# Mutational analysis of a minibinder against a *Pseudomonas* DUF3077 protein

The target was a DUF3077 domain-containing protein from *Pseudomonas*.

Target sequence: MKKIVPDPPEDLHAKFQLPPGQSLSTAILEGAVPIEEVLMNVCHFMFIAYTDGYHAQELATDGDLKQLQASSLQHLTVAWGQVDALVGALKQVPASGFYQPG

Starting binder sequence: QELSEFSEEERERYLEILYELAFLIVYFFSRFVSRNPGNPEAIRAYQEMLSSPNFQDAREFFERNA

Co-folded model of the target and the binder:
């Protein structure tokens, strides 16, 4: 039987194929992960989180509601981590790239 | 495109977009916590986001430009 609740978001390491111990912020800074792909993934996870929240409002069962709420929270948490990594990478661009202080 | 190839204007524009996204995500979290007041994981995540240095920078950015 197919699930009606989306799967939890992938681990950041698995999604972007990061080596163990490498941060997403560092991978973005070094060009191993394109900034546009991370931004698209942020939007995708925010959409899933919104959609799960909408479906939770339409469902009456306690089991499905808890699963949709957990999925929504998980997707928002990963999206935040991706935004945080993007900001971190942009702030650490070397001065040769016209780095500006905060 | 690599970050080292971004102009100063492009990096600033991306930072503005990201600060807007950070506010939107924190707003979604605040709505989630409001609808789920007994969820300690949601409250913890929300508090961590509010206290994060990058969110504090986003707040300062918008307060300065308001």
């Amino acid at each position: 039987m197919k699930k009606i609740v989306p799967d939890p978001p992938e681990d950041l390491h698995a999604k972007f194929q990061l080596p163990p111990g490498q941060s997403l912020s560092t991978a973005i800074l070094e060009g191993a992960v394109p900034i546009e792909e991370v931004l698209m993934n942020v939007c995708h996870f925010m959409f899933i989180a919104y959609t799960d929240g909408y479906h939770a409002q339409e469902l009456a069962t306690d089991g499905d509601l808890k699963q949709l709420q957990a999925s929504s929270l998980q997707h928002l948490t990963v999206a935040w981590g991706q935004v945080d990594a993007l900001v971190g990478a942009l702030k650490q661009v070397p001065a040769s790239g016209f780095y500006q202080p905060g | 495109q690599e970050l080292s190839e971004f102009s100063e204007e492009e990096r600033e524009r991306y930072l503005e977009i990201l600060y807007e996204l950070a506010f939107l995500i924190v707003y979604f979290f605040s709505r989630f916590v409001s609808r789920n007041p007994g969820n300690p994981e949601a409250i913890r995540a929300y508090q961590e986001m509010l206290s994060s240095p990058n969110f504090q920078d986003a707040r300062e950015f918008f307060e300065r430009n308001a």

No experiments were used, and all structures and binding effects were computational predictions.

## The first helix and the N-terminal loop

The model estimated that mutating binder Leu21 to Glu diminished binding. Leucine, in the first helix, had rested against target Met46, whereas glutamate only grazed target Met46 and Val83. A carboxylate was probably ill suited to this nonpolar surface, and the starting design remained the incumbent.

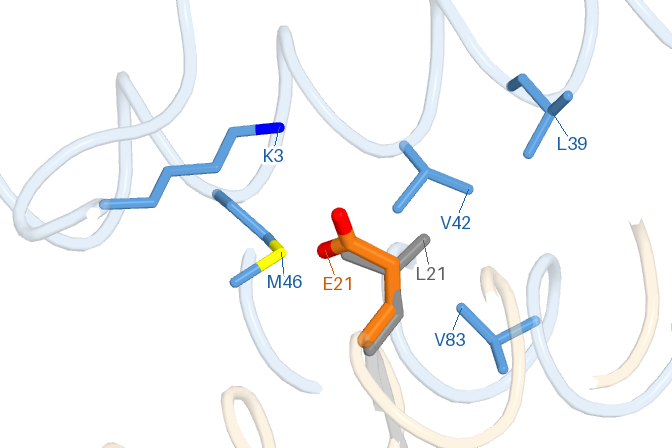
Binder Leu21 to Glu near target Met46 and Val83, with the old side chain gray, the new one orange and target residues blue. Only one of the repeated predictions is pictured each time, with dashes for its possible hydrogen bonds; the text follows the consensus of the predictions, so the two can differ.

A variant combining Leu3 to Ile with Ser30 to Ala was predicted to bind about as readily as the incumbent and was not retained. In the N-terminal loop, isoleucine preserved the hydrophobic contacts with target Ile28, Leu29, Ala89 and Val93 and added Leu90. Binder position 30 made no lasting contact in either form.

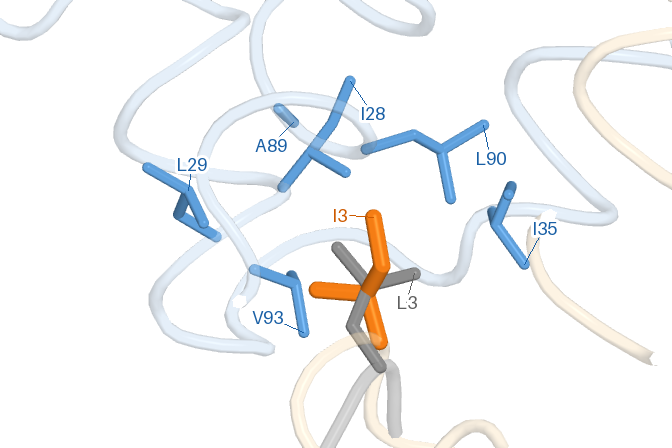
Binder Leu3 to Ile among target Ile28, Leu29, Ala89, Leu90 and Val93.

Bearing Phe28 to Gln in its first helix, the binder was expected to bind more strongly, and this variant became the incumbent. Both side chains lay against target Leu76, while binder Ser52 gained contact with target Trp80. Glutamine may have suited a partly exposed site, but the contacts did not settle the cause.

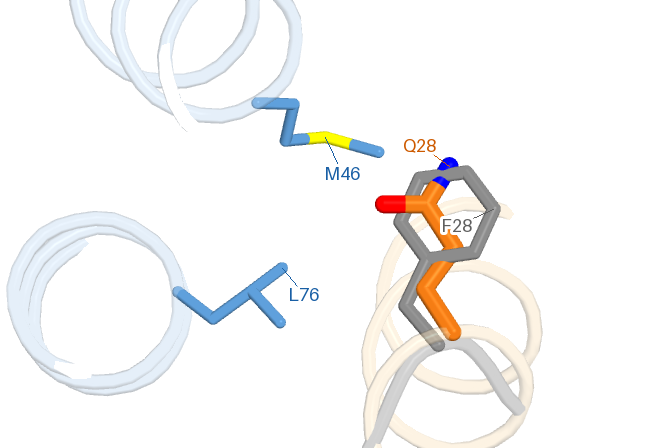
Binder Phe28 to Gln beside target Met46 and Leu76.

Arg11 to Asn with Arg35 to Asn, at opposite ends of the first helix, greatly weakened predicted binding. Arg11 had lain along target Leu90 and Val93, whereas asparagine hydrogen bonded to the Leu90 backbone. Binder position 35 only brushed target Gln57 either way. Losing arginine's long aliphatic stem may have mattered, although neither mutation was isolated.

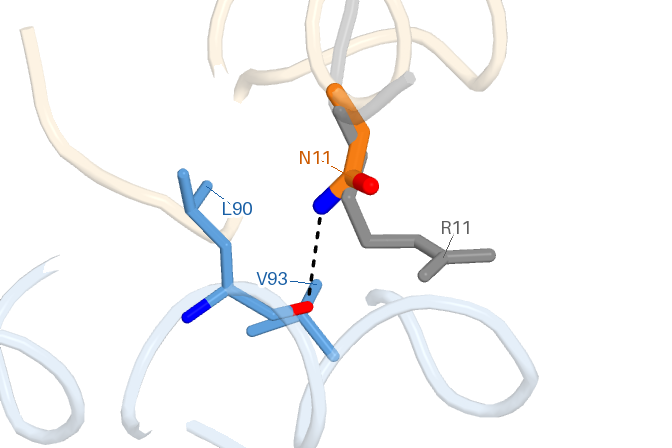
Binder Arg11 to Asn beside target Leu90 and Val93.

## Along the target surface from Leu73 to Lys91

By the model's estimate, Asn54 to Gly with Asp57 to Glu, both in the binder's third helix, sharply diminished binding. Asn54 had hydrogen bonded to target Asp84 and Lys91 and leaned on Val87, while glycine merely skimmed target Trp80. Glutamate preserved the salt bridge to target Lys91, which suggested, without proving, that the small, helix-destabilizing glycine was the costlier change.

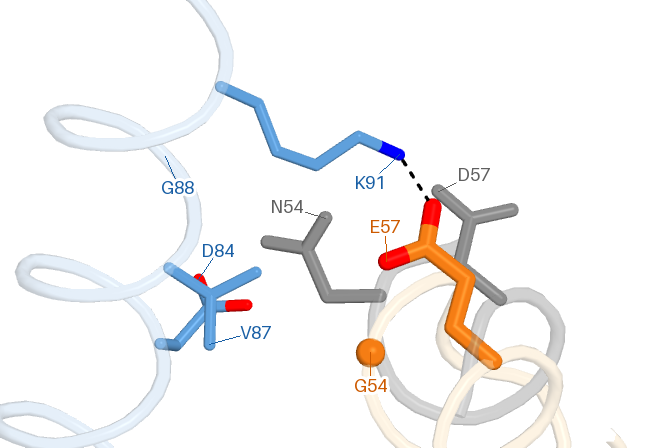
Binder Asn54 to Gly and Asp57 to Glu opposite target Asp84, Val87 and Lys91.

The Ile25 to Trp variant was predicted to associate far less readily than the incumbent. Isoleucine, midway along the first helix, had nestled among target Met46, Ala79 and Trp80. With tryptophan the binder could not be placed reliably, perhaps because the indole was too large for this pocket.

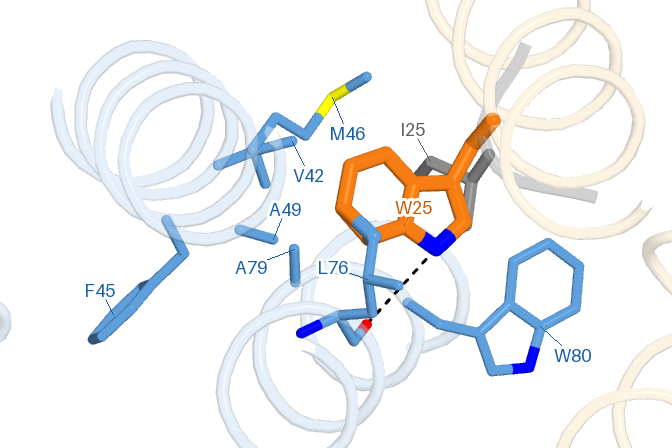
Binder Ile25 to Trp among target Met46, Leu76, Ala79 and Trp80.

With Glu8 to Lys and Ala42 to Gly, the binder was computed to bind more strongly, and both mutations joined Gln28 in the incumbent. Position 8, in the first helix, had no persistent target contact before or after. In the second helix, glycine gave up most of alanine's contact with target Leu73. Meanwhile, binder Arg35 gained a hydrogen bond to target Gln57 and binder Asn36 settled against target Gln69, although binder Ala22 left target Trp80. Removing a methyl group may have let this region seat better, but the charge reversal could also have contributed.

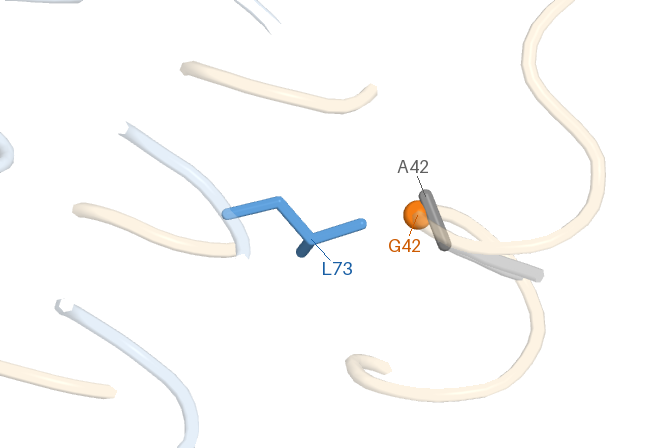
Binder Ala42 to Gly beside target Leu73.

Leu3 to Val together with Ile25 to Met severely weakened modelled binding. The original residues had occupied separate hydrophobic patches, around target Leu29 and Met46 respectively. No dependable arrangement of the complex emerged, so contacts could not apportion the loss.

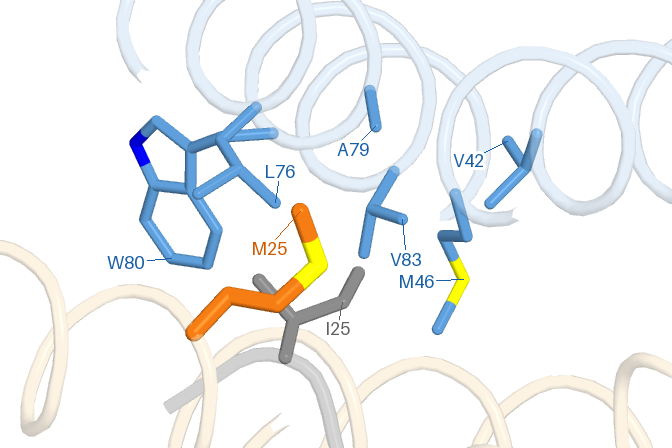
Binder Ile25 to Met among target Met46, Ala79, Trp80 and Val83.

## The loops flanking the first helix

The model indicated that Asn36 to Asp, in the loop after the first helix, greatly diminished binding. Asparagine had hydrogen bonded to target Gln69, which aspartate scarcely reached. The binder shifted, its Phe32 losing target Gln69 and its Arg35 losing target Gln57. The site apparently preferred a neutral amide, which can donate a hydrogen bond, to a carboxylate.

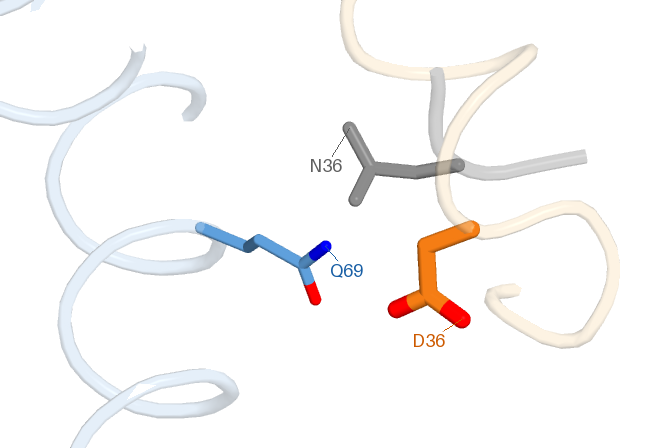
Binder Asn36 to Asp beside target Gln69.

A variant pairing Glu20 to Ser with Asn36 to Asp was also expected to associate far less readily. Position 20, in the first helix, made no stable target contact with either side chain. The hydrogen bonds to target Gln69 and Gln57 again disappeared, consistent with the effect of aspartate alone.

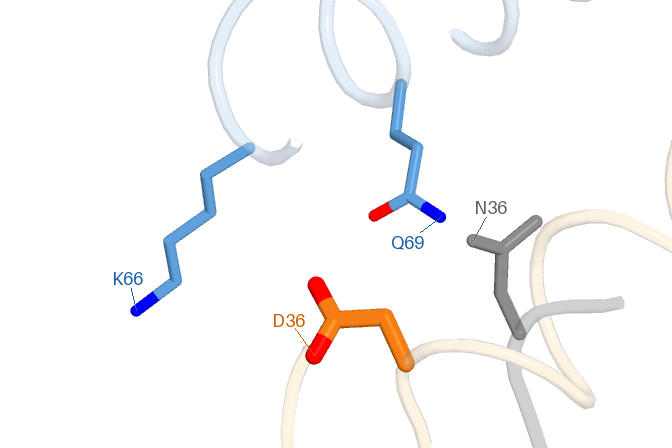
Binder Asn36 to Asp near target Lys66 and Gln69.

Carrying Gln1 to Ser, the binder had essentially unchanged predicted affinity, and the incumbent stood. Glutamine had no regular partner, whereas serine hydrogen bonded to target Glu36 through both backbone and side chain. At a mobile terminus, such bonds may have offered little advantage over bonds to water.

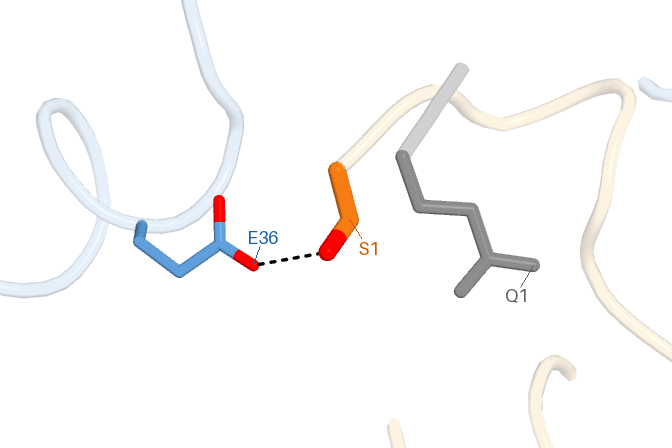
Binder Gln1 to Ser beside target Glu36.

Leu3 to Val with Ala45 to Thr greatly weakened computed binding. The shorter valine kept target Ile28 but exchanged Leu29, Ala89 and Val93 for Ile35 and Leu90. In the binder's second helix, alanine had grazed target Leu73 and Thr77, and threonine grazed only the latter. Poorer filling of the loop's hydrophobic patch was plausible, though valine was never tested alone.

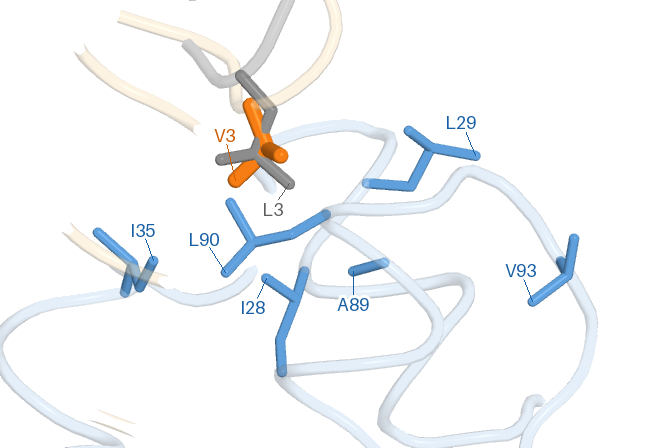
Binder Leu3 to Val among target Ile28, Leu29, Ile35, Leu90 and Val93.

## The ends of the first helix and their surroundings

The model estimated that Ser4 to Arg with Phe32 to Ile reduced binding. Unlike serine, the loop arginine engaged the target, forming a backbone hydrogen bond with its Leu29 and a salt bridge with its Glu36. Isoleucine, late in the first helix, retained phenylalanine's partners, target Gln69 and Leu73. However, the binder shifted, its Leu3 losing target Ala89 and Val93 and its Arg35 losing target Gln57, which may have outweighed the new bonds.

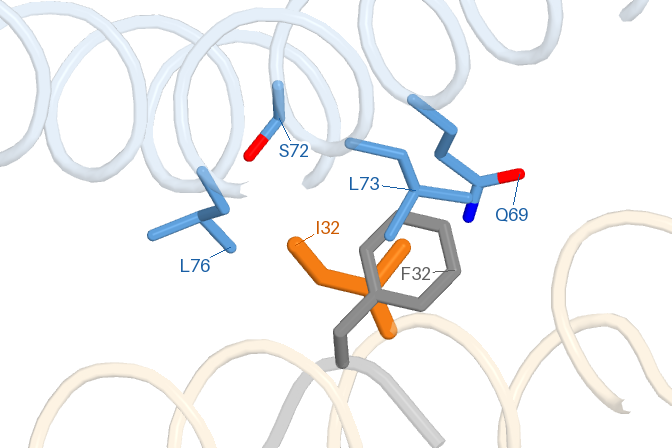
Binder Phe32 to Ile near target Gln69, Ser72, Leu73 and Leu76.

The Phe32 to Val variant was predicted to associate less readily than the incumbent. Valine still met target Gln69 and Leu73, but binder Arg35 lost its bond to target Gln57 and binder Asn36 no longer nestled against target Gln69. The larger ring had probably helped position these neighbors.

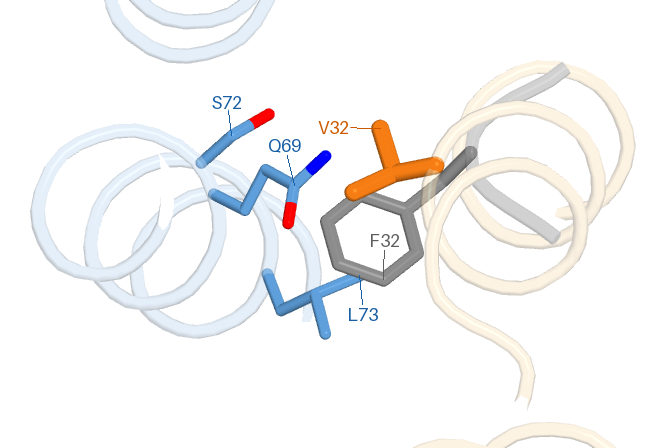
Binder Phe32 to Val near target Gln69, Ser72 and Leu73.

Bearing Ser4 to Arg and Asn36 to Asp, the binder was expected to bind less strongly. Here arginine only brushed target Val93, while aspartate traded target Gln69 for a salt bridge with target Lys66. Binder Arg35 again lost target Gln57. The penalty was milder than with aspartate alone, but the new ion pair apparently could not replace the original network.

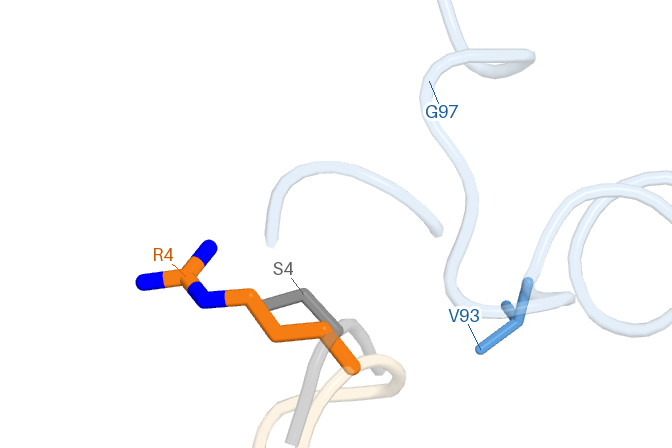
Binder Ser4 to Arg near target Val93 and Gly97.

Gln28 to Leu with Phe32 to Thr weakened predicted binding. Leucine kept contact with target Leu76, and threonine with target Gln69 and Leu73, yet the bond from binder Arg35 to target Gln57 vanished. This resembled the other smaller replacements of Phe32, although a cost from leucine could not be excluded.

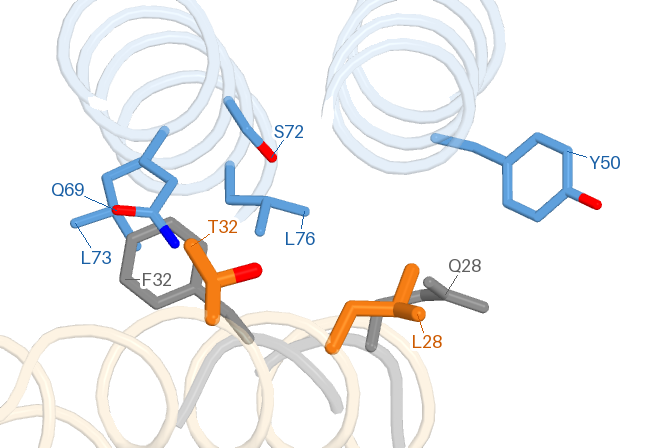
Binder Gln28 to Leu and Phe32 to Thr near target Gln69, Leu73 and Leu76.

According to the model, Phe32 to Tyr with Ser52 to Gly sharply diminished binding. Tyrosine preserved the contacts with target Gln69 and Leu73, while glycine, in the loop before the third helix, lost serine's glancing contact with target Trp80. These small differences did not explain so large a decline.

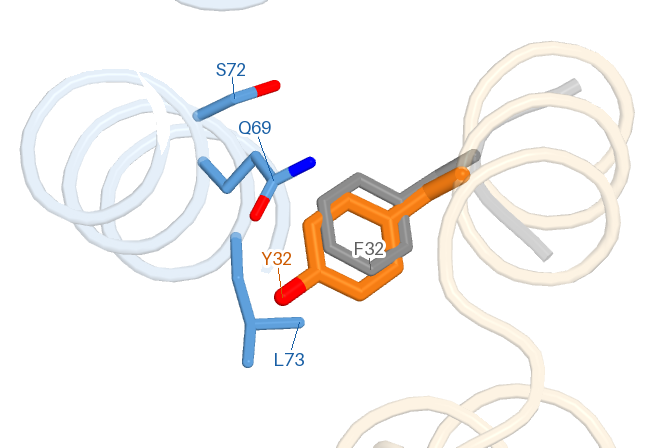
Binder Phe32 to Tyr near target Gln69, Ser72 and Leu73.

The variant combining Ile25 to Val with Phe32 to Tyr was computed to associate far less readily. Valine held target Met46 and Trp80 but lost Ala79 and Val83. Tyrosine added contact with target Ser72 and a hydrogen bond to the backbone of target Gln69. An underfilled pocket was a plausible cause, but tyrosine, never tested alone, could also have been harmful.

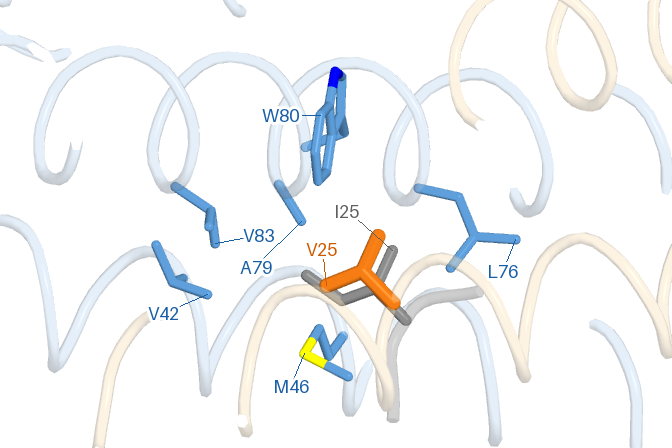
Binder Ile25 to Val among target Met46, Ala79, Trp80 and Val83.

With Leu15 to Met in its first helix, the binder was predicted to bind much less strongly. Both residues lay against target Val87 and Leu90, so the contacts offered no explanation. Branched leucine may have fitted more snugly than flexible methionine.

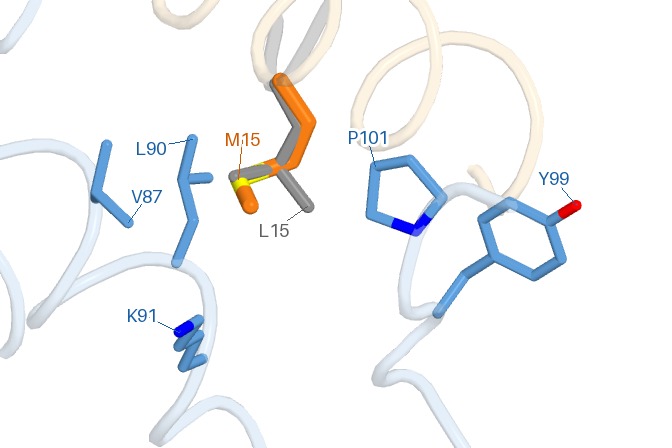
Binder Leu15 to Met near target Val87, Leu90 and Lys91.

## The interface as a whole

The best design carried Glu8 to Lys, Phe28 to Gln and Ala42 to Gly. It was predicted to bind far better than the starting design, and its interface was modelled with confidence.

Final binder sequence: QELSEFSKEERERYLEILYELAFLIVYQFSRFVSRNPGNPEGIRAYQEMLSSPNFQDAREFFERNA

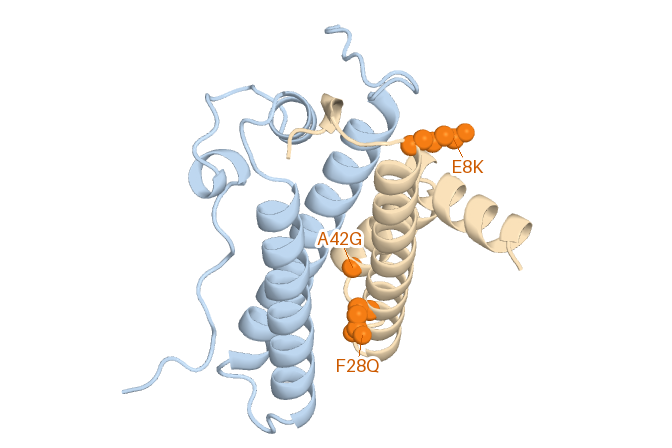
The final complex, with the target pale blue, the binder pale orange and side chains that differ from the start as orange spheres.

The predictions favored closely sized hydrophobic side chains along the target's helical surface. These were binder Leu15 against target Val87 and Leu90, binder Leu21 against target Met46, and binder Ile25 among target Met46, Ala79, Trp80 and Val83. Binder position 3 accepted leucine or isoleucine, and position 32 did best with phenylalanine. Bulk was not always preferred, since glutamine surpassed phenylalanine at position 28, and Gly42 was favored together with Lys8.

The favored polar contacts flanked this core. Binder Arg35 and Asn36 bonded to target Gln57 and Gln69 respectively, binder Asn54 to target Asp84 and Lys91, and binder Asp57 to target Lys91.

The predictions argued against a carboxylate at binder position 21 or 36, methionine at 15, tryptophan at 25 and a small side chain at 32. Less certainly, because the mutations came in pairs, they disfavored other replacements of Ile25, tyrosine at 32, and shortening Leu3, Arg11 or Asn54. Variants with new polar bonds from the N-terminal loop showed no net predicted gain.